# Fitting a minibinder to a PIG-L family deacetylase

A proline juts from a loop just beyond an exposed strand of our target, a PIG-L family deacetylase from Streptomyces. An 81-residue minibinder lies along that strand.

Target sequence: MAGDGSGRLTVTAIGPSGLGTFARRQTAASGGWGEWQPLFGWSAAAPALAVNADGRLEAFSLSPGGARLNHRWQTSPGGDVHPGGEFGEPGIRLVATPTAALDATGRLHVFAVTVAGRIRRRVQSGPSGGWHPWTAFGDRTVAPVVAGTPAL

Starting binder: SRYSADDRYQGTIRVVVPAEEEGRPGLLLLQVPARPSQFDEAVEALVEAAREFPGVDADEVRRRAEARVEELAELLRRASR

All structures and binding outcomes here are computed, and none has been measured. Each mutant is compared with the parent sequence, the best design so far, and only improvements carry forward. Residues are the binder's unless marked as the target's.

## The paired strand and its surroundings

L29 pairs its backbone with target I14 and touches target A46, while L30 rests on target A13. Does predicted binding rise after L29→F and L30→F? No, it falls. The rings keep these contacts and F29 leans on target I14, but the binder shifts and Q31 loses a hydrogen bond to target T12. The added bulk may fit poorly here.

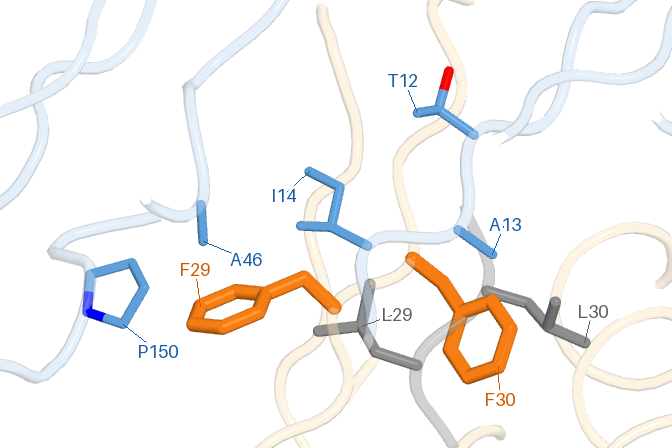
L29→F and L30→F near target A13, I14 and A46, with old side chains gray, new ones orange and target residues blue. Dashes in these pictures mark polar contacts in a single prediction; the text goes by what most predictions agree on, which may be fewer bonds.

E20 grazes target P16, and L27 grazes target I14, G15 and P16. Do E20→R and L27→N make the binder less sticky? No, it is predicted to be stickier, and this mutant becomes the parent sequence. Both contacts remain faint and do not explain the gain.

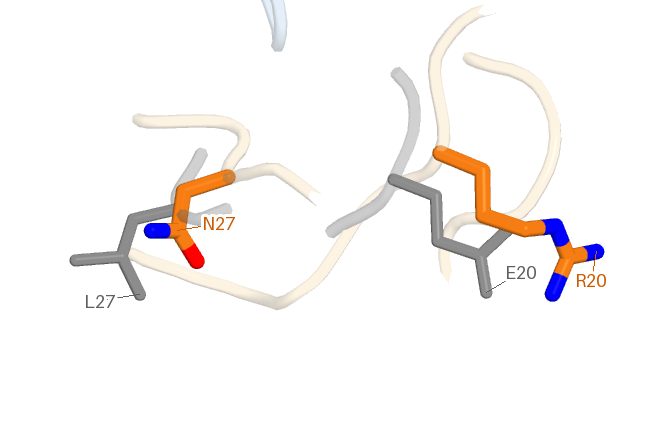
L27→N and E20→R, with no target residue near enough to draw.

D7 has no steady partner, while E48 hydrogen-bonds to target W33. Is the mutant with D7→V and E48→G a worse binder than the parent sequence? Yes, it is predicted to be worse. Neither new residue holds the target, and the binder moves. Glycine gives up the hydrogen bond and may also loosen the first helix.

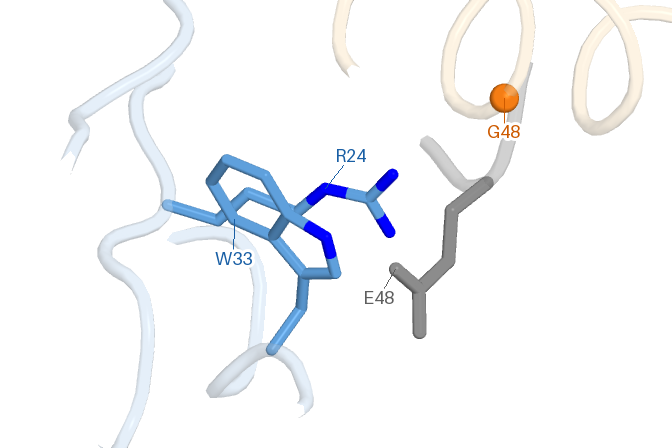
E48→G beside target R24 and W33.

A34 brushes target L9, and F53, in a loop, rests on target W36. How do A34→P and F53→Y affect the favorability of binding? Its computed value drops sharply. Y53 lies against target P16 instead, the binder shifts, and P33 leaves target V51. Proline may distort the strand, though either mutation could be responsible.

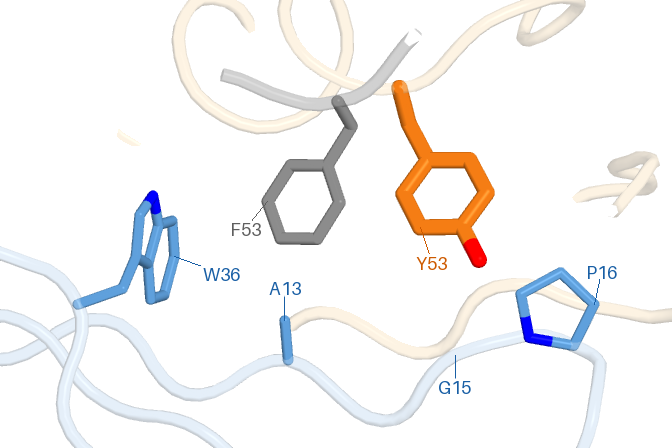
F53→Y among target A13, G15, P16 and W36.

Does predicted binding rise when A34→P, beside target L9, comes with D7→N at the unengaged loop position? No, it falls. N7 only skims target L102, and P34 skims target L9. Two losses cast suspicion on this proline without isolating it.

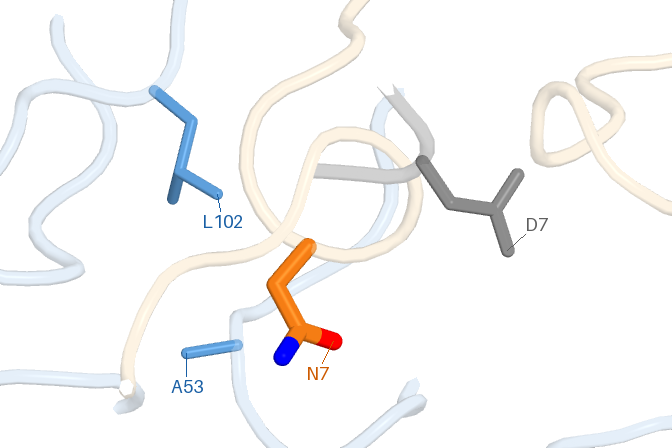
D7→N near target A53 and L102, with the old binder laid onto the new pose.

A19 touches target P16, V32 sits against target L9 and V11, and Q38 also meets target L9. Do A19→W, V32→A and Q38→M reduce stickiness? Yes, predicted stickiness declines. W19 adds target G15 and M38 adds target A2 and G7, but A32 scarcely reaches the target strand. The new contacts may not repay the loss of valine's hydrophobic fit.

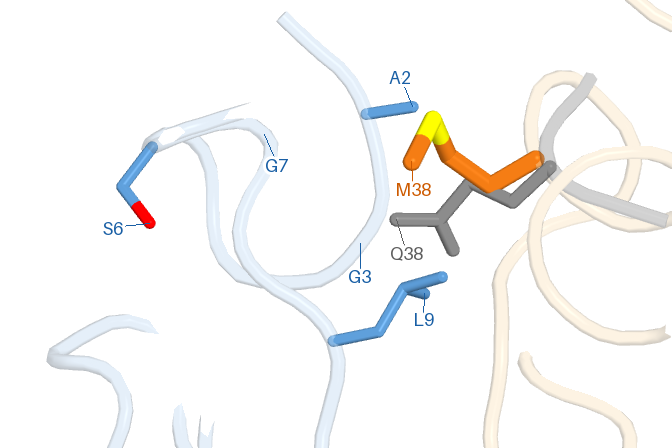
Q38→M near target A2, G7 and L9.

## The loops and the second helix

Neither Y9 nor E71 holds the target steadily. Does the mutant with Y9→Q and E71→R bind worse? No, it is predicted to bind better and becomes the parent sequence. The binder resettles with Q9 against target D103 and A104, and Q10 pairs its backbone with target L102. R71 has no steady partner, so the loop offers the more visible explanation, although the mutations are not separated.

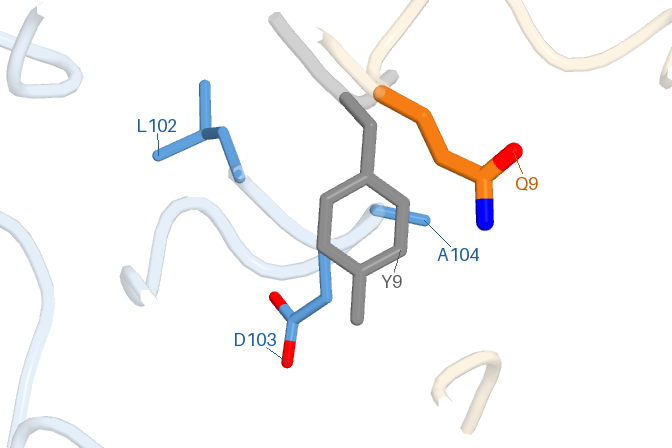
Y9→Q beside target L102, D103 and A104, with the old binder laid onto the new pose.

F53 now touches target A13, while L75 nestles against target T99, F111 and F137. What do F53→W and L75→R do to the favorability of binding? It goes down in the prediction. W53 spans target A13, G15 and P16, but R75 trades the aromatic patch for target L152, and Q9 loses its contacts. A charge probably suits that greasy patch poorly.

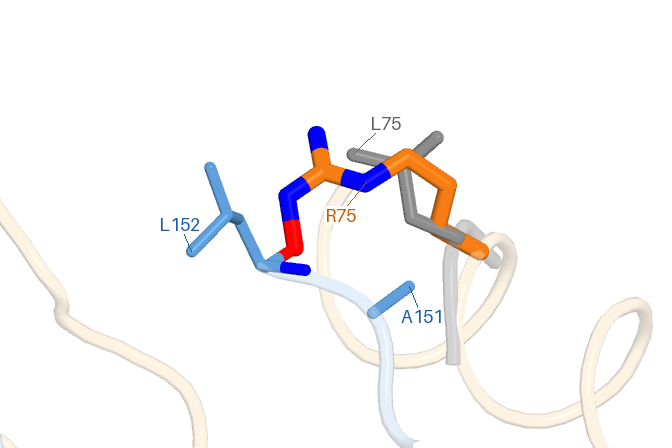
L75→R near target A151 and L152, with the old binder laid onto the new pose.

D7 remains unengaged, and L28 lightly brushes target I14 and G15. Does predicted binding rise after D7→S and L28→F? No, it falls. F28 lies against target A13, I14 and G15, while L75 loses target T99. Extra contact on one side may cost fit on the other.

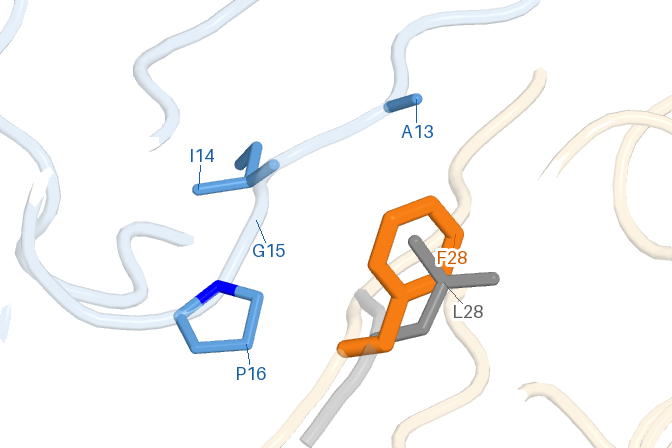
L28→F along target A13, I14, G15 and P16.

A5 and S80 lack steady partners, and F53 touches target A13. Is the binder less sticky with A5→L, F53→W and S80→E? No, it is modelled as stickier, and all three mutations join the parent sequence. L5 stays free, W53 covers target G15 and P16, and E80 hydrogen-bonds to the backbone of target A104 despite the like charge of target D103 nearby. The broad ring and the new bond may both help.

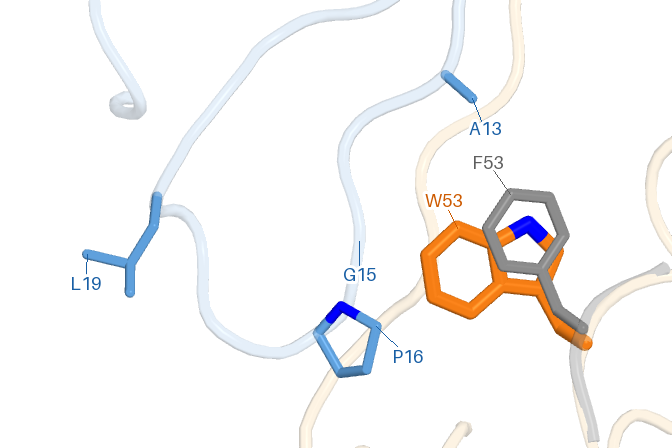
F53→W beside target A13, G15, P16 and L19.

R14 bonds to the backbone of target A46 and touches target A48 and T97; L75 meets target T99, F111 and L152. Is the mutant with R14→Q and L75→R worse at binding? Yes, by prediction it is. Q14 hardly reaches target A46, R75 has no steady contact, and the binder shifts. Again, losing leucine's hydrophobic contacts is a plausible cost.

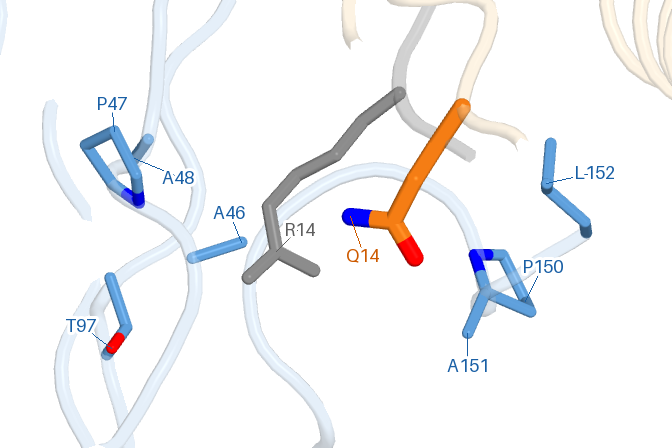
R14→Q near target A46, A48 and T97.

## The helices and the strand edges

L28 grazes target I14 and G15, L46 grazes target V11, and R71 now rests on target L152. How do L28→T, L46→R and R71→H affect the favorability of binding? It is predicted to fall steeply. The binder cannot be placed reliably, so its contacts offer no explanation. Perhaps the leucines support its own fold.

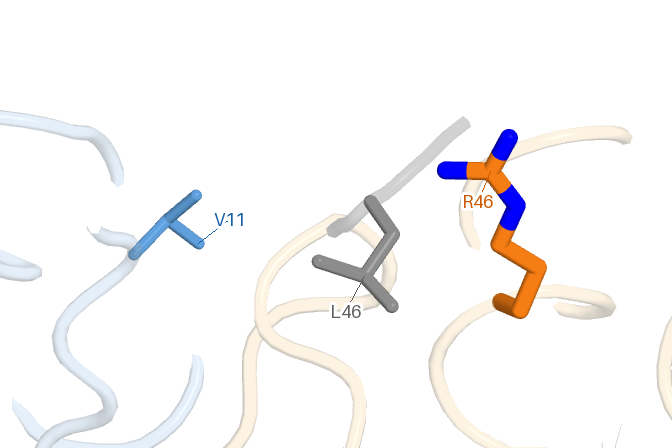
L46→R near target V11, with the mutant laid onto the earlier design's pose.

E41 touches target L9 and hydrogen-bonds to target Q26 and S30; N27 skims the target around G15, and R64 has no steady partner. Does predicted binding rise after N27→A, E41→K and R64→Y? No, it falls. A27 remains peripheral and Y64 finds target G148, while K41 bonds only to the backbone of target A29. Lysine's side chain cannot accept hydrogen bonds as glutamate's does, which may explain the loss.

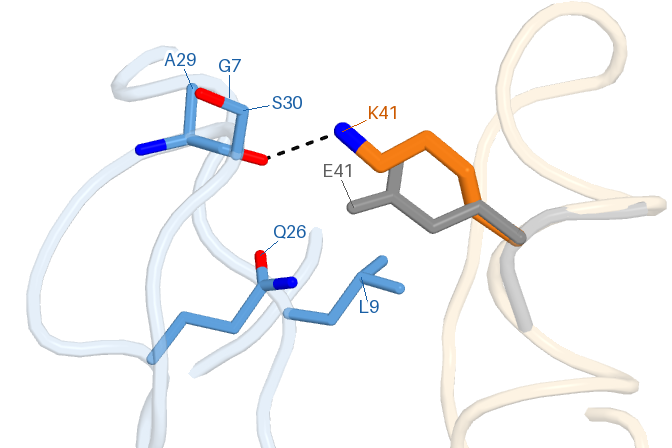
E41→K among target L9, Q26, A29 and S30.

E21 touches target P16 and hydrogen-bonds to target S17, while L75 occupies the patch around target F111. Do E21→Q and L75→G make the binder less sticky? Yes, far less, according to the prediction. Q21 touches target P16 and L19 without those bonds, and G75 holds nothing. The binder shifts, probably because separate anchors weaken together.

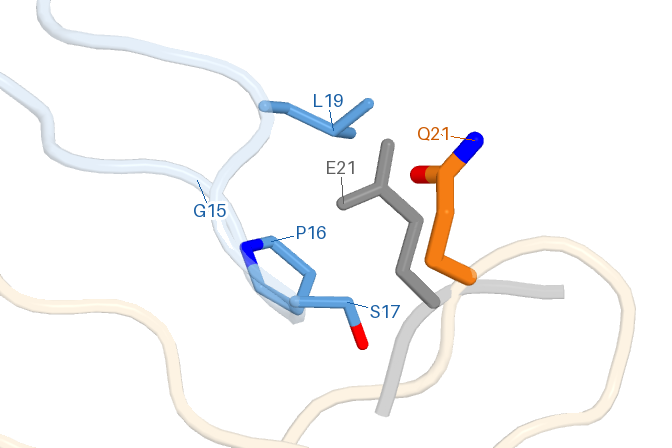
E21→Q beside target P16, S17 and L19.

R14 bonds to target A46, R68 to target T99 and L152, and E80 to target A104. Is the mutant with R14→Q, R68→A and E80→S a worse binder? Yes, it is expected to be worse. Q14 finds hydrogen bonds to target P98 and T99, but these apparently do not compensate as A68 and S80 let go.

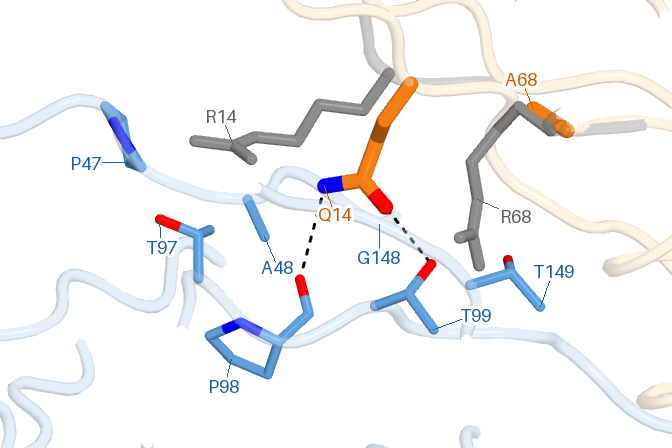
R14→Q and R68→A near target P98, T99 and G148.

V16 just reaches target G148, and N27 skims target I14, G15 and P16. How do V16→I and N27→Q affect the favorability of binding? It is predicted to stay about the same, so the parent sequence stands. I16 has no steady contact and Q27 still only skims, as seems reasonable for conservative changes at the rim.

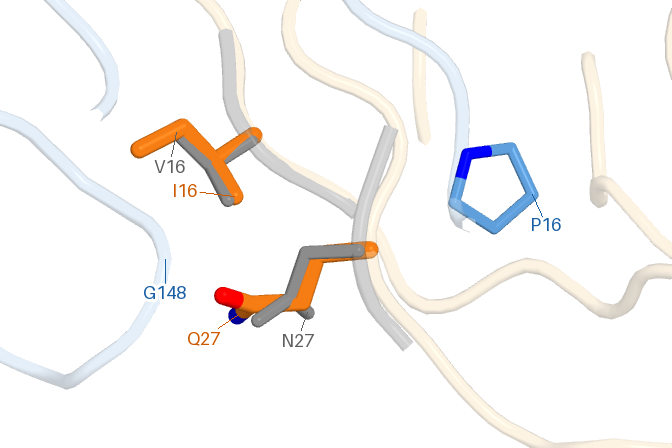
N27→Q and V16→I near target P16 and G148.

## The whole interface

The best design carries A5→L, Y9→Q, E20→R, L27→N, F53→W, E71→R and S80→E. It is predicted to bind far better than the start, with a confidently modelled interface.

Final binder: SRYSLDDRQQGTIRVVVPAREEGRPGNLLLQVPARPSQFDEAVEALVEAAREWPGVDADEVRRRAEARVERLAELLRRAER

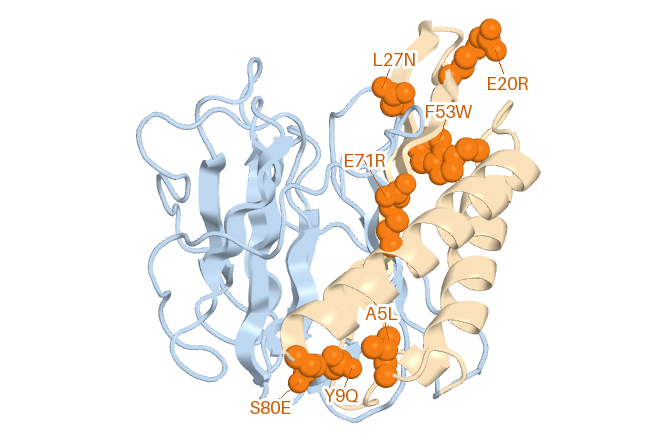
The final complex, with the target pale blue, the binder pale orange and side chains that differ from the start as orange spheres.

The predictions favor backbone pairing, with L29 and Q31 against target I14 and T12, and Q10 against target L102. Around this they favor fitted hydrophobic side chains: valine at 32 on target L9 and V11, tryptophan at 53 over target G15 and P16, and leucine at 75 by target F111. Glutamates at 21, 41 and 80 and arginines at 14 and 68 supply hydrogen bonds, E52 forms a salt bridge with target R24, and glutamine at 9 fits beside target A104.

Because the mutations come in groups, individual preferences remain inferences. Within that limit, the predictions argue against arginine or glycine at 75, phenylalanines at 28 to 30, proline at 34, and mutations that strip established hydrogen bonds.